The target is the NADH-quinone oxidoreductase subunit NuoE from Bacteroidota.

Target sequence: MDRVQNIIDRYLGAGKEALLSVLQEIQEEEGYLNAESIHKVSYCLGIPENRIYSIATFYDQFKFSPRARKTIRICEGTACHIMGSSLVAREIKKQIGIEPGQRTKDNEYELEFVECMGACSQAPAMEINDRYYNKVTPEKLRQILEHLSNFEE

Starting binder: GPKINIPYIDEEMAYDMLKAFAKEKDREHLYLLLEKLKKEQGWDIEELAEYFKDDEEIYKLIKEVIKEVQ

The predicted pose of the binder on its target:
Amino acid sequence: MDRVQNIIDRYLGAGKEALLSVLQEIQEEEGYLNAESIHKVSYCLGIPENRIYSIATFYDQFKFSPRARKTIRICEGTACHIMGSSLVAREIKKQIGIEPGQRTKDNEYELEFVECMGACSQAPAMEINDRYYNKVTPEKLRQILEHLSNFEE
Amino acid sequence: GPKINIPYIDEEMAYDMLKAFAKEKDREHLYLLLEKLKKEQGWDIEELAEYFKDDEEIYKLIKEVIKEVQ
């Protein structure tokens, strides 16, 4: 029943060169890498944890926490460029306290810039989870965020 | 050069990473991690360091590196 250990066991013969493959498979199975998984990989493969972390964090594909409850994605494609998306990001920092690449301490929000969403005659575009918002101004953003805090469930 | 390219590190994982880097005296990765937590994630890294106050060697090293992040 230990799915992580079962994955690790399949790679024991491959040694330390299997590190990235093991981490990728664990992440595919569990959705992210947690401290317990890192401890097990370290113990079983004989690789110090600091080395596992230094290697794994170099790559942008690995996740070390579950997703936030709400992922805010701001389009930074050409149509949303500079004037609109920067203002939206600034207002998010005012309201929630995070910049692109960051997540709130309570895991409620994470914020990303993304390349063009295909949306863009209606710039600036933003997505929160599966819902798109167009022509996002600071005022509209404040309204959106107030609505989401009431509908969090 | 070495980089931390992942988008977000939660508090439990940040603690474990800091501990692992500090235990091996890996100042370079301590700096990169603390810099990310402060500048990208907006955390109070002085407050975070207080979780290590009971391990004098780790605490001292983290506090020294924090001074460099400023």

Every structure and outcome here is a computed prediction, and no binding was measured.

## Arginine at position 24

What does E24R, in the binder's first helix, do to the starting design? The mutant ranks far worse. E24 rests against the target's N50, but with arginine there the binder has no reliable predicted placement. The replacement lengthens the side chain and reverses its charge near the target's R51, so crowding or repulsion is a plausible cause. The starting design remains the reference.

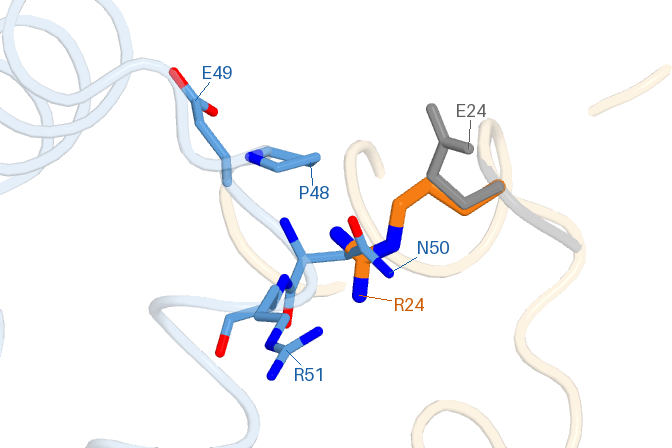
E24R laid onto the reference pose near the target's P48, E49, N50 and R51, with the old side chain gray, the new one orange and target residues blue. Each close-up shows one of several predicted models, with close polar atoms joined by dashes; some don't hold up in repeat predictions, and the text doesn't count them.

## Positions 10, 21 and 24 together

How do D10E, F21A and E24R fare as a set? They come out far behind in the prediction, with no dependable pose. In the reference, binder D10 touches the target's S65, F21 lies across its N50, Y53 and S54, and E24 meets N50. Alanine gives up a broad aromatic surface, but E24R already has this effect alone, so we cannot judge the other two replacements. None is kept.

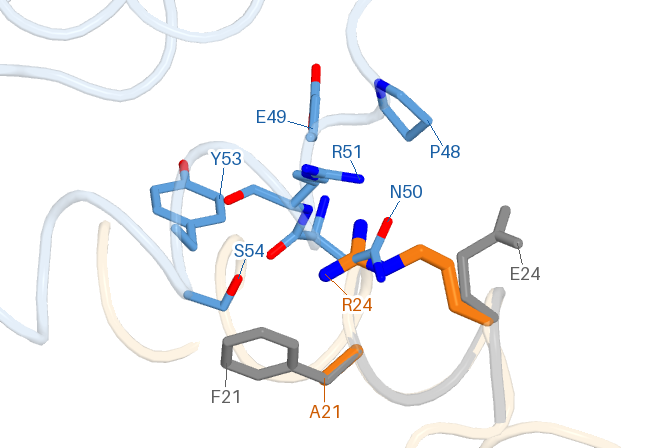
F21A and E24R laid onto the reference pose, with the target's P48, E49, N50, R51, Y53 and S54.

## Methionine at position 21

What if F21M swaps a ring in the first helix for a flexible chain? The mutant ranks about the same, and the reference stays. Methionine reaches the same target residues as phenylalanine: N50, Y53 and S54. This suggests that a long hydrophobic side chain can cover this stretch of target helix without being aromatic.

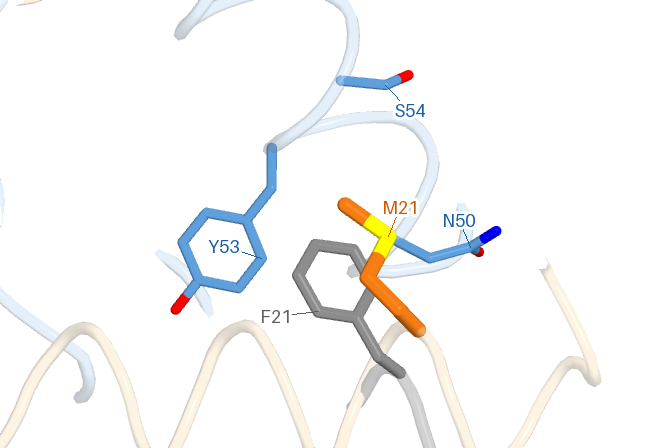
F21M beside the target's N50, Y53 and S54.

## Histidine at position 16

And D16H, earlier in the same helix? It comes out ahead in the prediction and becomes the reference. D16 touches the target's A35 and Y53, but also holds a negative charge close to the target's E49. Histidine, usually neutral, keeps only the A35 contact. Relief from charge repulsion probably outweighs the lost contact with Y53.

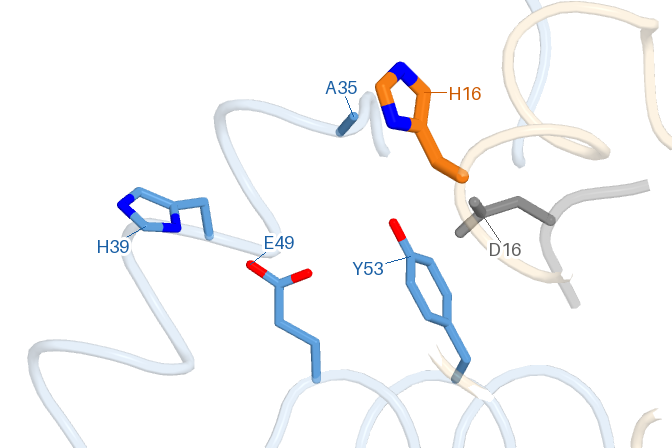
D16H with the target's A35, H39, E49 and Y53.

## Serine at position 24

Does E24S change the picture? The mutant is level with the reference and is not carried forward. Serine still sits against the target's N50 and adds a hydrogen bond to it, with no overall gain. Glutamate's charge therefore seems dispensable, and arginine's trouble more likely comes from what it brings than from what it displaces.

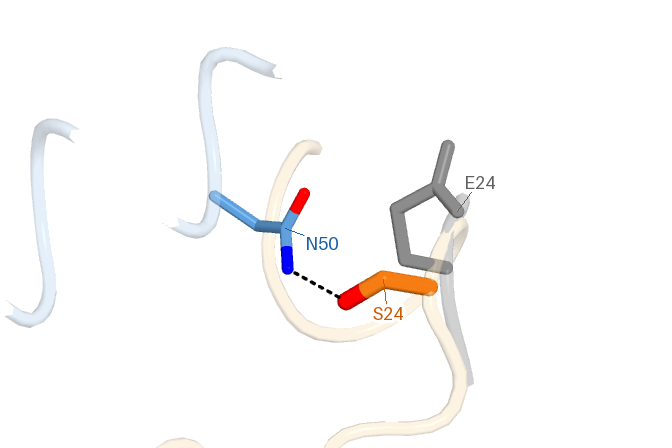
E24S next to the target's N50.

## Histidine at position 3

What happens with K3H, near the binder's N-terminus? The ranking is essentially unchanged, so lysine stays. Both side chains lean on the target's F58. Either a lysine's carbon chain or a histidine's ring can lie against an aromatic surface, which may explain why the two are interchangeable here.

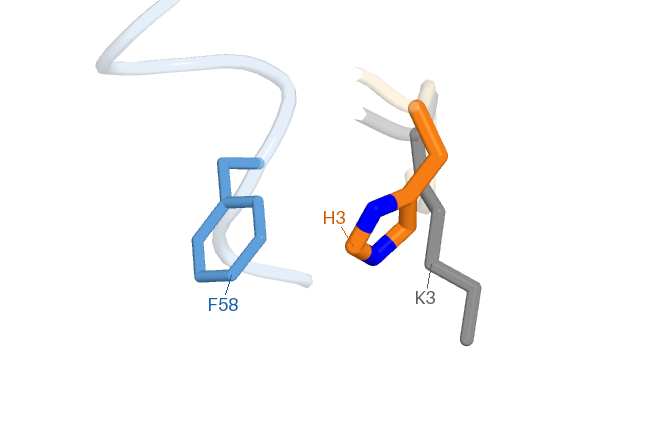
K3H by the target's F58, with the old binder laid onto the new pose.

## Serine at position 10

How does D10S do, in the loop before the first helix? It ranks better and becomes the reference, joining D16H. Aspartate only touches the target's S65. Serine keeps that contact and hydrogen-bonds to the backbone of the target's F64, while its own backbone also pairs with F64.

Along the loop, binder I6 gains a backbone hydrogen bond with the target's T57, and binder N5 loses touch with the target's D60. A small hydroxyl side chain plausibly lets the two main chains settle closer together.

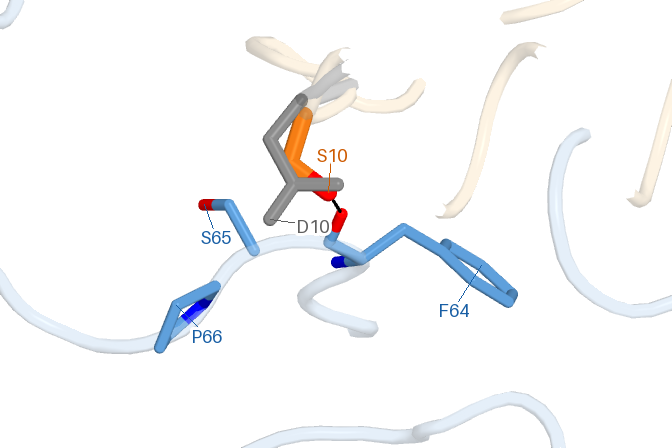
D10S with the target's F64, S65 and P66, the old binder laid onto the new pose.

## Glycine at position 29

What follows from H29G, in the binder's second helix? The mutant ranks about even with the reference and is set aside. Histidine touches the target's S54, whereas glycine makes no lasting contact, and the pose shifts.

Binder K3 leaves the target's F58, I4 leaves T57, and N5 loses its backbone bond with T57. In exchange, binder I6 meets the target's G101, I9 meets F64, and Y8 pairs its backbone with F64. These changes may roughly cancel.

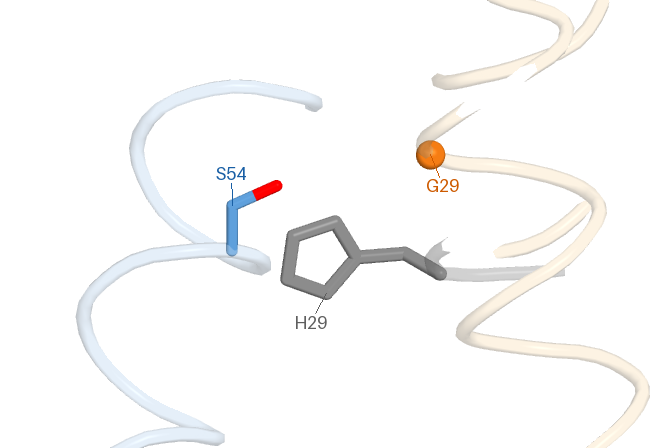
H29G near the target's S54.

## Serine at position 35

Does E35S, further along the second helix, matter? It leaves the ranking much as it was and is not kept. Neither glutamate nor serine has a consistent contact with the target, so the lost charge seems to lie outside the interface.

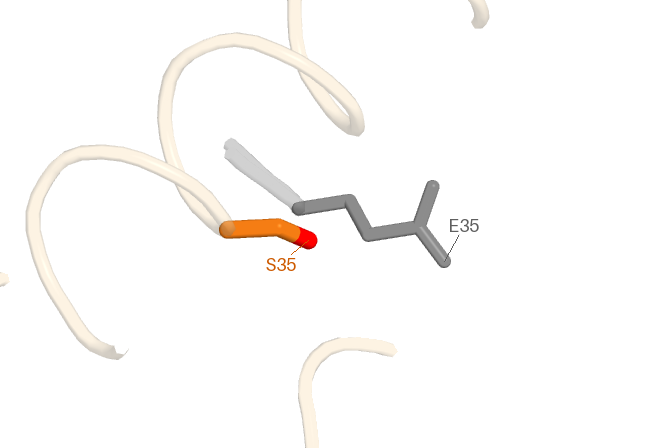
E35S, with no target residue close enough to be drawn.

## Histidine at position 8

What about Y8H, in the N-terminal loop? It comes out neither ahead nor behind in the prediction, and tyrosine stays. Y8 lies against the target's S65. Histidine instead touches the target's K63, pairs its backbone with F64 and S65, and hydrogen-bonds to R103.

Binder N5 trades its packing against the target's F58 for contacts with Y59 and D60 and a further bond to T57's backbone. Binder I6 loses both its packing and its backbone bond with T57. The new hydrogen bonds appear to be offset by those losses.

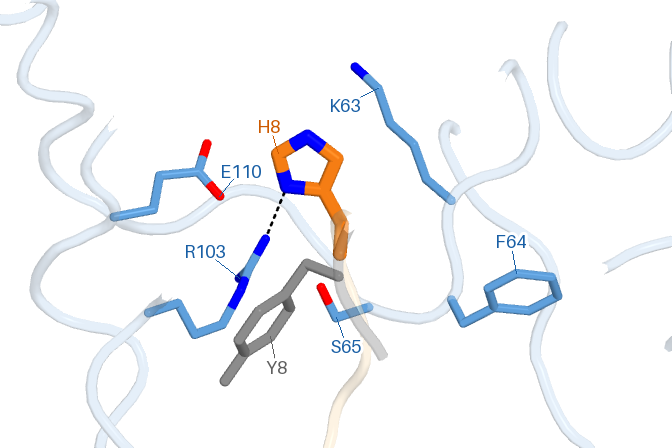
Y8H among the target's K63, F64, S65, R103 and E110, with the old binder laid onto the new pose.

## Tryptophan at position 13

How does the first helix respond to M13W? The mutant ranks far worse, and the prediction finds no convincing way to seat it. M13 nestles among the target's N34, A35, Y53 and F64. Methionine can bend to fit such a recess, while tryptophan's rigid double ring is probably too large. Methionine stays.

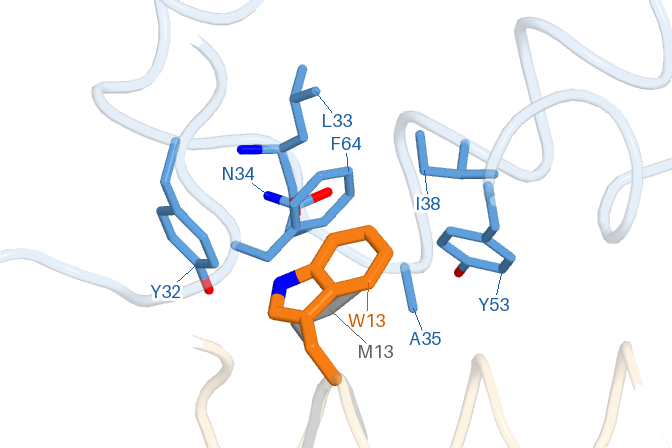
M13W laid onto the reference pose, with the target's Y32, L33, N34, A35, I38, Y53 and F64.

## Methionine at position 9

What does I9M do in the N-terminal loop? It comes out behind in the prediction and is dropped. Isoleucine only grazes the target's F64, while methionine makes fuller contact, and binder N5 regains the target's D60.

However, binder S10 loses its side-chain bond to F64's backbone and its contact with S65, and I6 loses its backbone bond with T57. The longer side chain seems to gain packing by unsettling its neighbours, undoing much of what came with D10S.

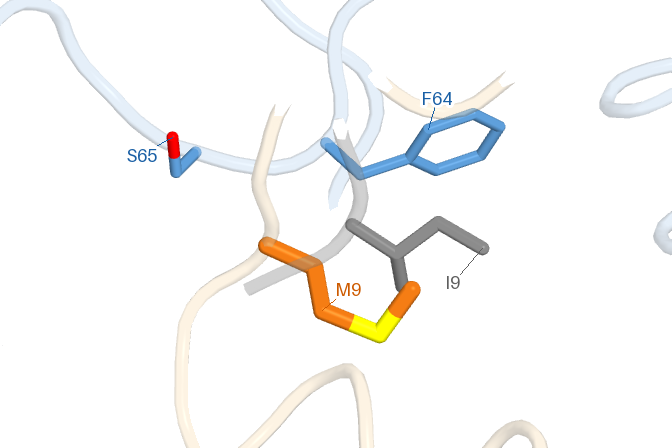
I9M beside the target's F64 and S65.

## Valine at position 21

How does F21V compare with the reference? It ranks far worse, so phenylalanine stays. Of the target's N50, Y53 and S54, valine reaches only N50. Binder Y8 picks up the target's G101 and Q102, but K3 leaves F58, I4 leaves T57, and I6 loses its backbone bond with T57. Since methionine is tolerated, hydrophobicity alone seems insufficient: the side chain also needs reach.

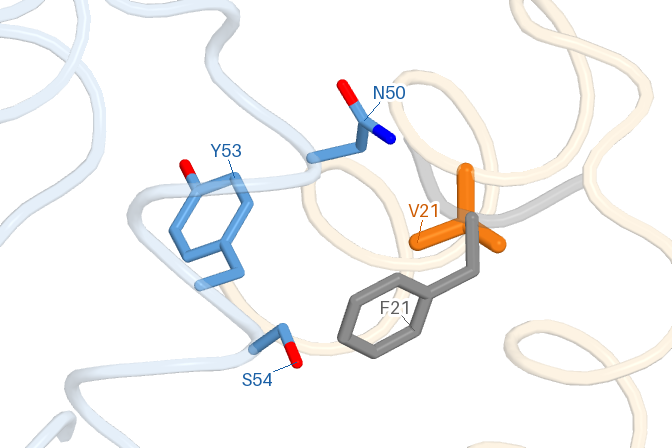
F21V with the target's N50, Y53 and S54.

## Alanine at position 5

What is the effect of N5A, in the N-terminal loop? The mutant ranks on a par with the reference, which is retained. Asparagine rests against the target's F58 and hydrogen-bonds to its backbone. Alanine does neither and touches the target's D60 instead, while binder I6 loses its backbone bond with T57. Position 5's own backbone bond with T57 survives, and the asparagine side chain appears optional.

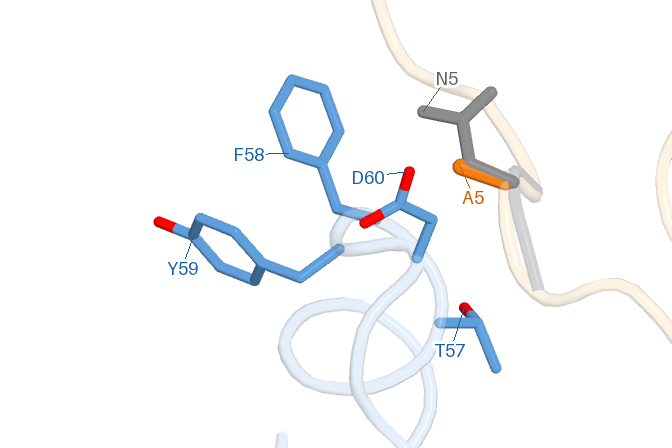
N5A by the target's T57, F58, Y59 and D60, with the old binder laid onto the new pose.

## Threonine at position 21

And F21T, which puts a hydroxyl on the first helix? This mutant comes out far behind in the prediction and is not kept. Threonine merely brushes the target's N50 and misses Y53 and S54. The pose shifts: binder I9 gains the target's F64, but K3 leaves F58, I4 leaves T57, and N5 loses its backbone bond with T57. Threonine shares valine's short, branched shape, which points to shape more than polarity as the cause.

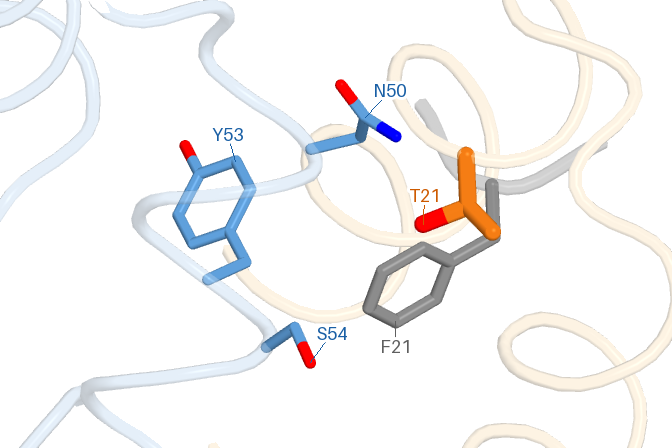
F21T with the target's N50, Y53 and S54.

## Glutamine at position 24

What comes of E24Q, which removes a charge but keeps the length? The ranking holds steady, and glutamate stays. Glutamine meets the target's N50 just as glutamate does. Binder Y8 gains a contact with the target's Q102, and the backbone of binder E40 hydrogen-bonds to it, without a net benefit. As with serine, a neutral polar side chain seems adequate here.

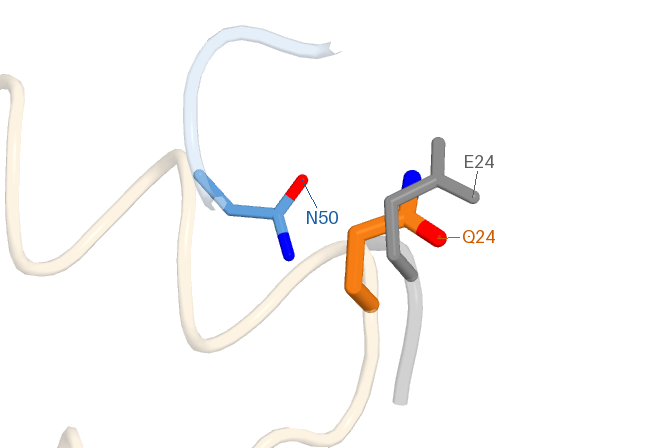
E24Q next to the target's N50.

## Positions 3, 6 and 32 together

How do K3Q, I6V and L32A fare in combination? The mutant ranks better and becomes the reference. In the N-terminal loop, Q3 touches the target's F58 as lysine did. V6 keeps isoleucine's contacts with the target's T57, F62 and F64, along with the backbone bond to T57. In the second helix, neither L32 nor A32 has a stable target contact.

Binder I9 now settles against the target's F64, but the contacts otherwise do little to explain the gain, and no single replacement can take the credit.

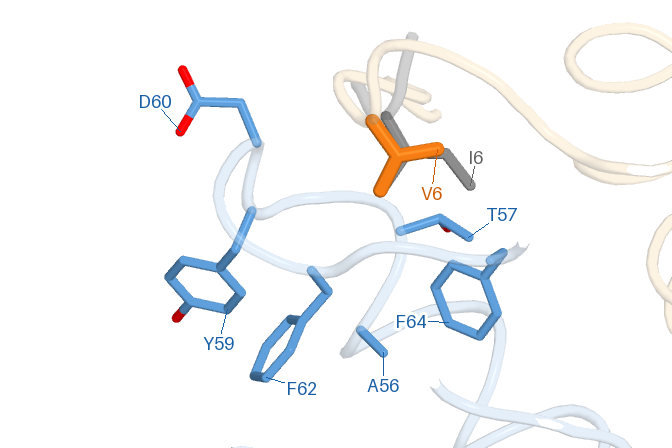
I6V among the target's A56, T57, Y59, D60, F62 and F64.

## What the target wants

The best design carries K3Q, I6V, D10S, D16H and L32A. It ranks far better than the start, and its interface is predicted with confidence.

Final binder: GPQINVPYISEEMAYHMLKAFAKEKDREHLYALLEKLKKEQGWDIEELAEYFKDDEEIYKLIKEVIKEVQ

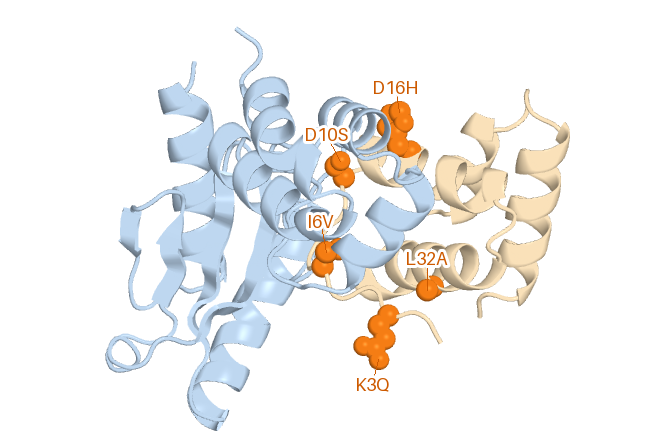
The whole final complex, with the target pale blue, the binder pale orange and side chains that differ from the start as orange spheres.

The predictions favor a binder helix that lays hydrophobic side chains around the target's Y53 and F64. Binder M13, M17, A20 and F21 form this face, though M17 and A20 were never varied. Position 21 needs reach, from phenylalanine or methionine, and short, branched valine and threonine are best avoided. Position 13 suits flexible methionine far better than bulky tryptophan.

Around that face, histidine is favored over aspartate at binder position 16, near the target's E49. Position 24, beside the target's N50, accepts glutamate, glutamine or serine, but arginine is strongly disfavored.

The predictions also favor an N-terminal loop that follows the target's backbone, with binder positions 5 and 6 hydrogen-bonded to T57 and a small serine at 10 bonded to F64. Valine or isoleucine at 6 supplies hydrophobic contact, and isoleucine is preferred to methionine at 9. Binder positions 3, 5, 8, 29 and 35 tolerate the replacements tried. An added contact is worth judging by the whole loop, since what one residue gains its neighbours can lose.